Minibinder variants against a Leptolyngbya boryana protein

The binder covers a mostly helical surface where exposed hydrophobic side chains lie among acidic ones, beside a proline-containing loop. This surface belongs to the target, the uncharacterized 14.6 kDa protein in the sodA1 3' region of Leptolyngbya boryana.

Target sequence: MQTLAQMDILVVDDDPDTRDLLRFMLEDEGAIVTVAPNAKEALSLLERELPKLLVSDVAMPEMDGFELIGRVRELPKGETLPAIALTAYAREEDRQAALRSGFNDYLTKPVDPLELIRLVQQYCLAFPPDA

Starting binder, 89 residues: SEVTIRIEFTGDDPEQLRQAVEMILRIAEYLGLEVKVTVKGDEVKITIEGLSPLIARGIRAMVKIIARFLGLKVEVKIENGKVEIRVEE

Predicted complex (target, then binder):
């Protein structure tokens, strides 16, 4: 069953294995997945068209996920774009930092594929503020 | 066409080997896949047959991520078709 059919999702991570895993899990559920290997390419894509959901690594070279989400929140309609952070750290301080940066939620690495699908479903299937 | 993925974890901490197997079995169950697991000392061998190439690449990515996180050595092979290669390879 494809629970994410036709949902446009952008995945940003500098690790090619993480990109492959996330693409596989989301496309298997019917999503349309775009991947970006860094924040600059991601921002270029986001400035052209917002997806239904952003999933972004935090720890990236040059422009990290915190800076990326800050830029996204300043884009037209970007203030309400659902965004999930991927972080290597599970401490409460790391969770708080992601939420203060503008992410809606987070997942710890290594990403549990079943938790990813549940969280993505939650945010993709919620009614957007501007429908 | 279908492929087979063969995974071999090696490590000296049995708990980390168990965690690796558990994570793979959870996703295999979700995907409805049958998995063969053999445990011998500090090695775990996992074989999954009948995969699409897309699923096999996803499992390979997951396996590499798991191995890095748990500090395990891993070897992964993806082979065409169902493997009845007893002697030939």
């Amino acid at each position: 069953m494809q629970t994410l059919a036709q949902m446009d999702i952008l995945v940003v991570d500098d690790d090619p294995d993480t990109r492959d895993l996330l693409r596989f899990m989301l496309e298997d559920e019917g999503a349309i997945v775009t991947v970006a290997p860094n924040a600059k390419e991601a921002l270029s894509l986001l400035e052209r068209e917002l997806p239904k959901l952003l999933v972004s690594d935090v720890a990236m070279p040059e422009m990290d996920g915190f800076e990326l989400i800050g830029r996204v929140r300043e884009l037209p309609k970007g203030e309400t774009l659902p965004a999930i952070a991927l972080t290597a750290y599970a401490r409460e301080e790391d969770r708080q930092a992601a939420l203060r940066s503008g992410f809606n939620d987070y997942l710890t690495k290594p990403v549990d594929p079943l938790e990813l699908i549940r969280l993505v479903q939650q945010y993709c299937l919620a009614f957007p503020p501007d429908a | 066409s279908e492929v087979t993925i063969r995974i071999e974890f090696t490590g000296d901490d049995p708990e980390q080997l168990r965690q690796a197997v558990e994570m793979i079995l959870r996703i295999a169950e979700y995907l409805g896949l049958e998995v063969k697991v053999t445990v011998k000392g500090d090695e775990v061998k996992i074989t999954i047959e009948g995969l699409s190439p897309l699923i096999a690449r996803g499992i390979r990515a997951m396996v590499k991520i798991i191995a890095r996180f748990l500090g395990l050595k891993v070897e992964v092979k993806i082979e065409n078709g169902k493997v009845e290669i007893r002697v030939e390879e």

The binder meets the target through two helices. Helix 1 supplies R26, I27, Y30 and L31, while the contacts of helix 2 run from I55 to F69. All structures here are modeled, so every effect on binding is a prediction. Each step mutates the running best, which at first is the starting binder.

1. Is the G58F variant predicted to be better, worse or tied? Far worse. Binder G58, on helix 2, only grazes target L21 and F24, and with phenylalanine there the binder cannot be placed reliably. The ring probably needs more room than the site offers. The starting binder stays.

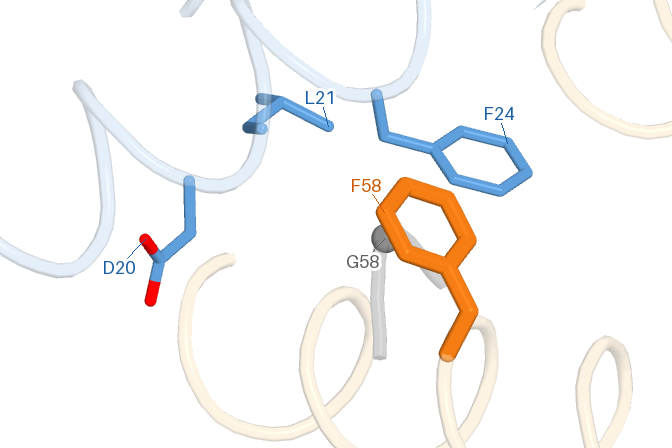
G58F beside target D20, L21 and F24, with the old side chain gray, the new one orange and target residues blue. Each close-up shows one of several predicted models, with close polar atoms joined by dashes; the text counts only contacts that most of the models share.

2. Would G58A likely compromise the binder's hold on the target? Unlikely; the hold is predicted to tighten. Alanine rests against target F24, and binder L54 also reaches that ring, although binder A61 loses target L21. A methyl group may fill a small gap, and alanine also favors a helix more than glycine does. G58A is carried forward.

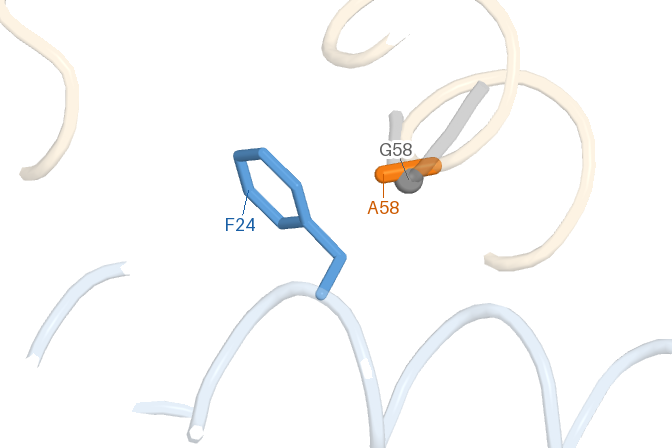
G58A beside target F24.

3. True or false: is the R26H/A58G variant expected to bind less tightly than the running best? True, predicted binding is weaker. On helix 1, binder R26 forms a salt bridge with target D112; histidine offers a hydrogen bond instead and leans on target L114. Glycine at binder position 58 gives up the close contact with target F24. Either loss could matter, and neither mutation is kept.

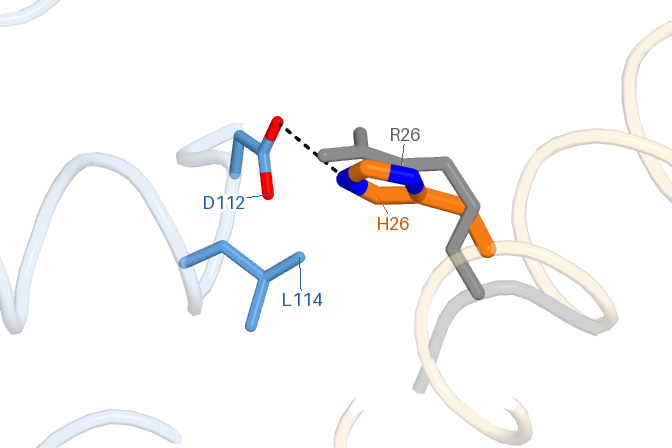
R26H beside target D112 and L114.

4. Is binding preserved with R26H alone? No, it is predicted to fall sharply. No dependable complex emerges once the arginine that pairs with target D112 is gone. Histidine is shorter and mostly uncharged, so it is probably a poorer partner for aspartate. The contacts do not explain why it fares worse alone than with A58G. R26 stays.

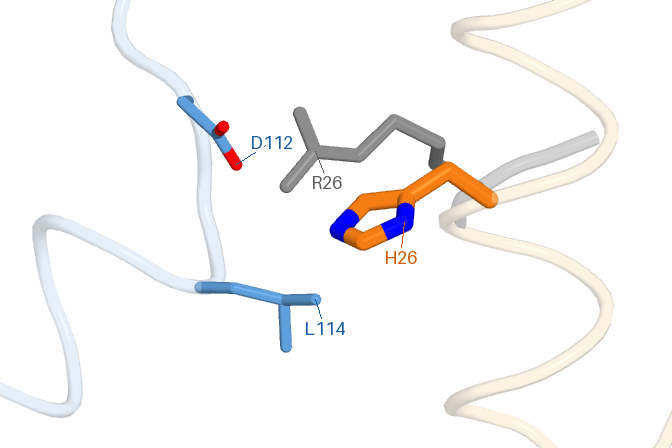
R26H with target D112 and L114.

5. Which tag fits the prediction for A61G: better, worse or tie? Worse, by a wide margin. Binder A61, on helix 2, sits against target D17, while the glycine variant has no convincing bound arrangement. Removing the methyl group may cost both contact and helix stability. A61 stays.

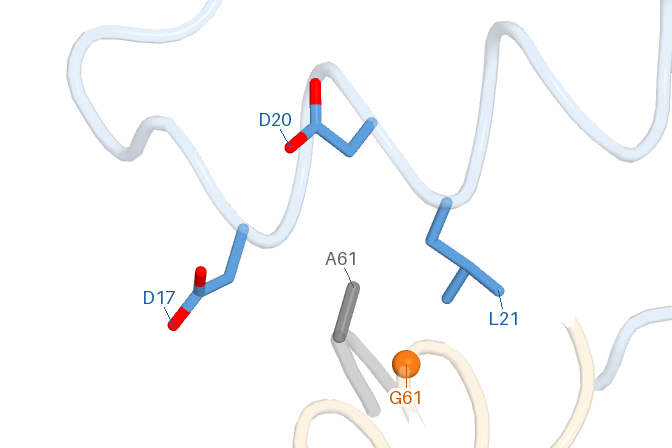
A61G beside target D17, D20 and L21.

6. Would I55M/M62W likely loosen the binder's hold? No, the predicted hold is far tighter. On helix 2, binder M62 contacts target L21 and P113; tryptophan keeps both and adds the target loop residues P110, V111 and D112. Binder position 55 moves from target F24 to M25 and D28. The broad indole plausibly fills the space by the loop, though the two mutations cannot be credited separately. Both are carried forward, despite a lost salt bridge between binder K64 and target D17.

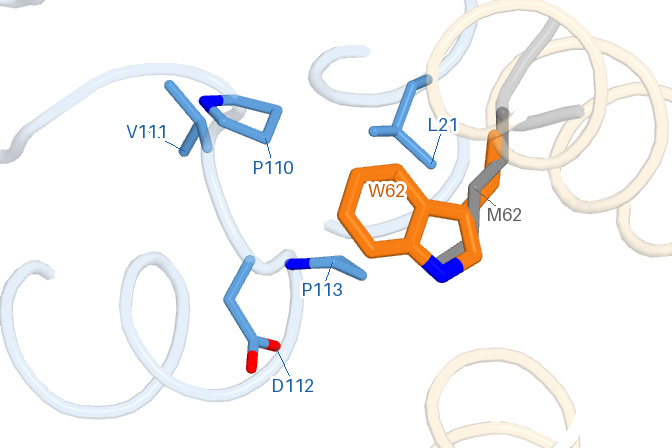
M62W among target L21, P110, V111, D112 and P113.

7. True or false: does L31Y/M55S/F69W weaken predicted binding? True, and greatly. Binder position 31, with no steady contact in the running best, now reaches target F24. Binder W69 adds target K109 and V111 to the existing P110 contact. Serine at binder position 55, however, loses target M25 and D28 and only brushes F24, and the binder shifts on the target. The larger rings may displace it, or serine may leave a gap. None of the three is kept.

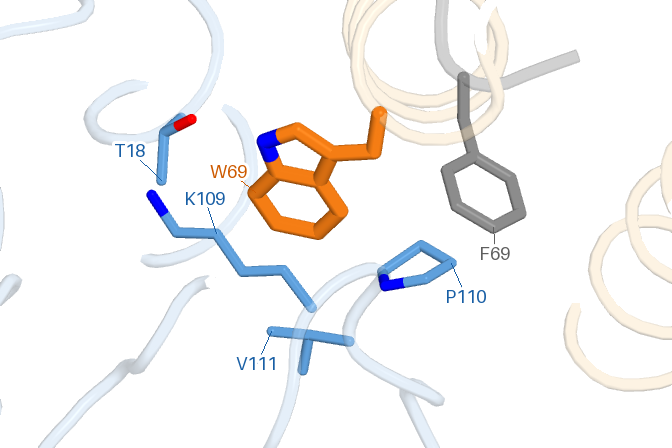
F69W near target T18, K109, P110 and V111.

8. Is binding preserved in the M55I/A61V variant? No, computed binding is much reduced. Binder I55 merely skims target F24, where methionine reaches M25 and D28. Binder position 61 trades target D20 and L21 for D17, and binder W62 loses its packing against target V111 and D112, though it gains a hydrogen bond to the V111 backbone. Both new side chains branch near the backbone, which may suit this close-fitting helix poorly. The pair is dropped.

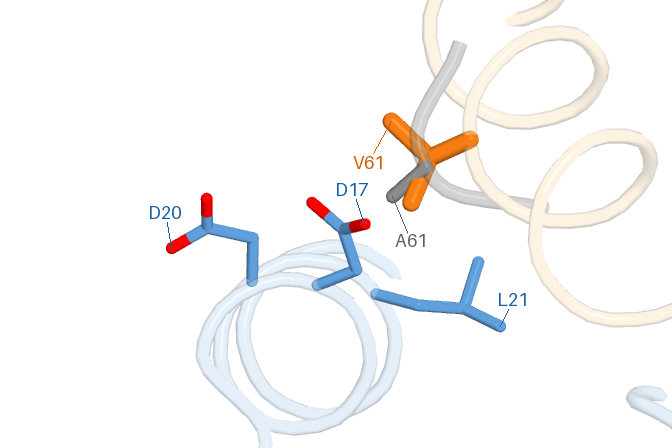
A61V beside target D17, D20 and L21.

9. Better, worse or tie: what is expected of R57E/A58M/F69I? Far worse. In the running best, binder R57 lies against target F24, binder A58 against F24 and M25, and binder F69 against P110. The variant yields no trustworthy placement, so the cause is uncertain. Glutamate may be repelled by the acidic surface, methionine may crowd position 58, and isoleucine removes a ring suited to proline. The running best is unchanged.

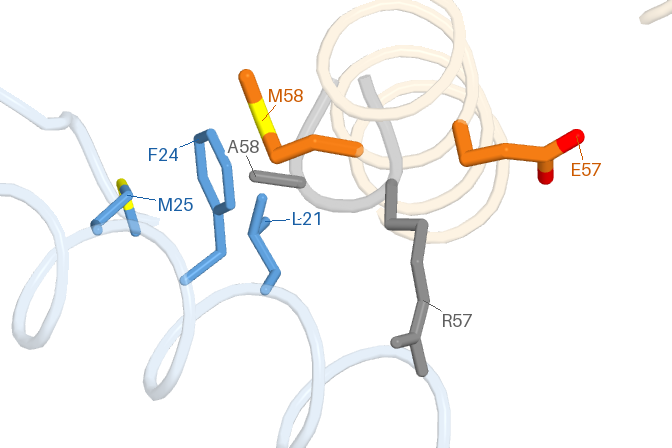
A58M and R57E near target L21, F24 and M25.

10. Would A61W likely compromise the hold? Yes, the prediction is a severe loss. Binder A61 nestles against target D20 and L21, and with tryptophan no credible complex is modeled. The helices probably approach too closely here to admit an indole. A61 stays.

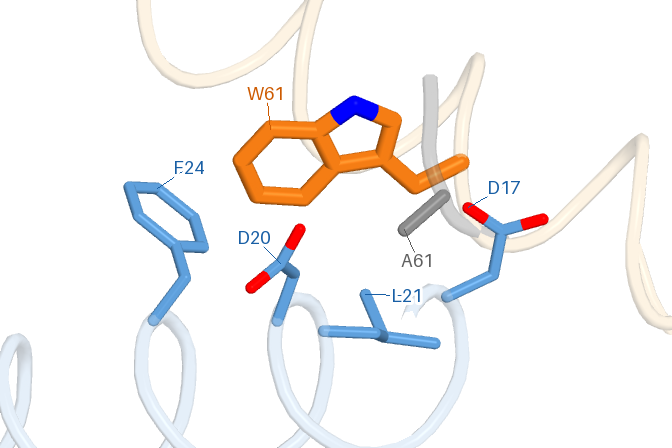
A61W near target D17, D20, L21 and F24.

11. True or false: is L54P/K64R/F69Y expected to bind less tightly than the running best? False; it is predicted to bind more tightly. Binder L54 only grazes target F24 and E27, whereas proline settles against F24. Binder R64 adds a salt bridge to that position's contact with target D17, and binder Y69 retains target P110. Binder I27, Y30 and L31 gain contacts, while M55 and R57 lose some. Proline can suit the start of a helix and arginine pairs well with aspartate, but no single mutation is isolated. All three are carried forward.

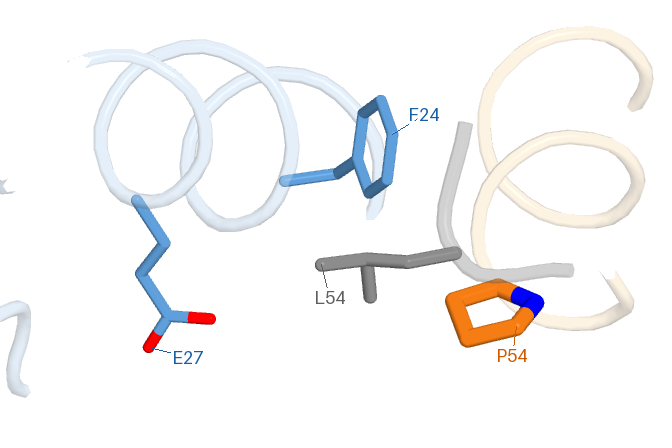
L54P beside target F24 and E27.

12. Is binding preserved in the P54L/R64K/Y69W variant? No, it is predicted to drop steeply. Binder L54 still meets target F24, binder K64 keeps the salt bridge to target D17, and binder W69 contacts target K109 as well as P110. Elsewhere, binder Y30 loses target M25 and its hydrogen bond to target E29. The variant differs from the step 6 design only by W69 and trails the running best by more, which suggests that tryptophan is too bulky there. Nothing is kept.

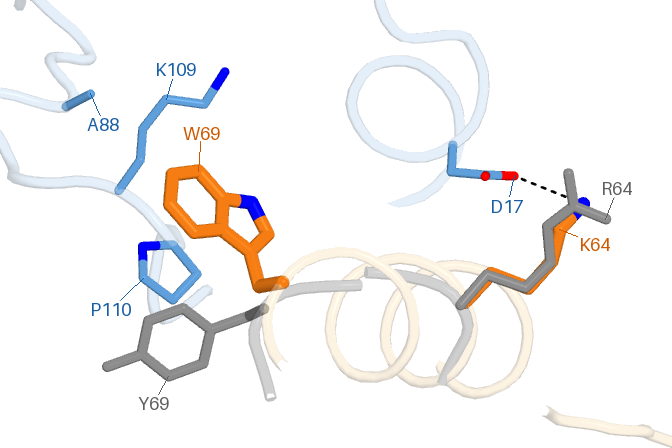
Y69W and R64K near target D17, A88, K109 and P110.

13. Does the prediction for I27F/A58Y come out better, worse or tied? Far worse. On helix 1, binder F27 gains target L21 and F24 but loses L114. Binder Y58 still contacts target F24, while binder P54 loses that ring and binder A61 loses target D17. Two added aromatics may wedge helix 2 away from the target. Both mutations are dropped.

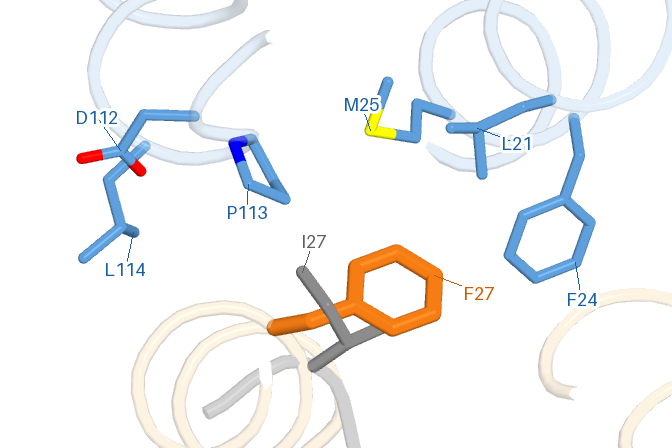
I27F among target L21, F24, M25, D112, P113 and L114.

14. Would A61H likely weaken the binder's hold? Yes, the expected hold is far weaker. Binder A61 fits against target D17 and L21, and the histidine variant finds no reliable position on the target. A polar ring is probably too large for this spot. A61 stays.

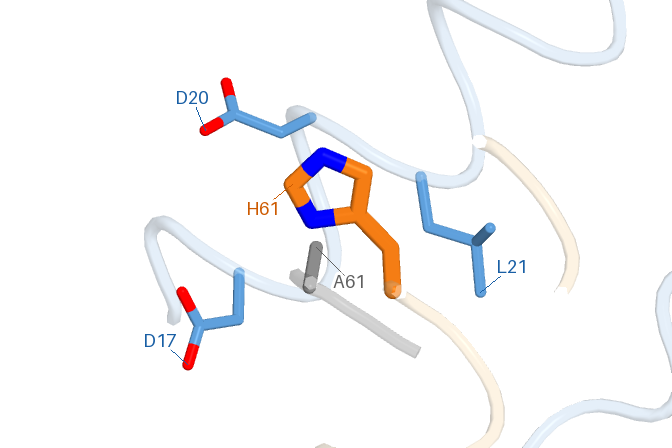
A61H beside target D17, D20 and L21.

The best design overall is that of step 11. It carries L54P/I55M/G58A/M62W/K64R/F69Y and is predicted to bind far better than the starting binder.

Final sequence: SEVTIRIEFTGDDPEQLRQAVEMILRIAEYLGLEVKVTVKGDEVKITIEGLSPPMARAIRAWVRIIARYLGLKVEVKIENGKVEIRVEE

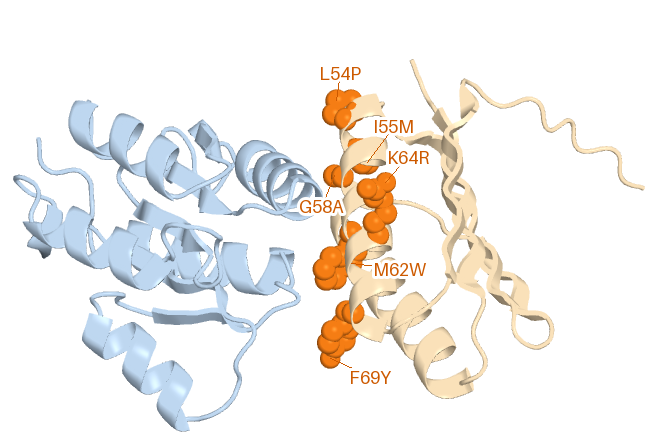
The final complex, with the target pale blue, the binder pale orange and side chains that differ from the start as orange spheres.

The predictions favor a close hydrophobic fit over target L21, F24, M25, P113 and L114, flanked by positive charge. Binder positions 58 and 61 do best with alanine: glycine is poorer, and every variant with a larger residue at either fares far worse. Bulk is accommodated at binder position 62, where tryptophan, introduced together with M55, lies against target L21, V111 and P113. Binder L31, P54 and M55 gather around target F24, while binder I27 and Y30 cover target M25 and L114.

At the edges, the favored design pairs arginines with aspartates: binder R26 with target D112, binder R64 with target D17, and binder R68 with target D15 and D17. Binder position 69 carries phenylalanine or tyrosine against target P110 in every running best. The predictions argue against histidine at binder position 26 and, less directly because these come with other mutations, against tryptophan at 69, serine at 55 and glutamate at 57.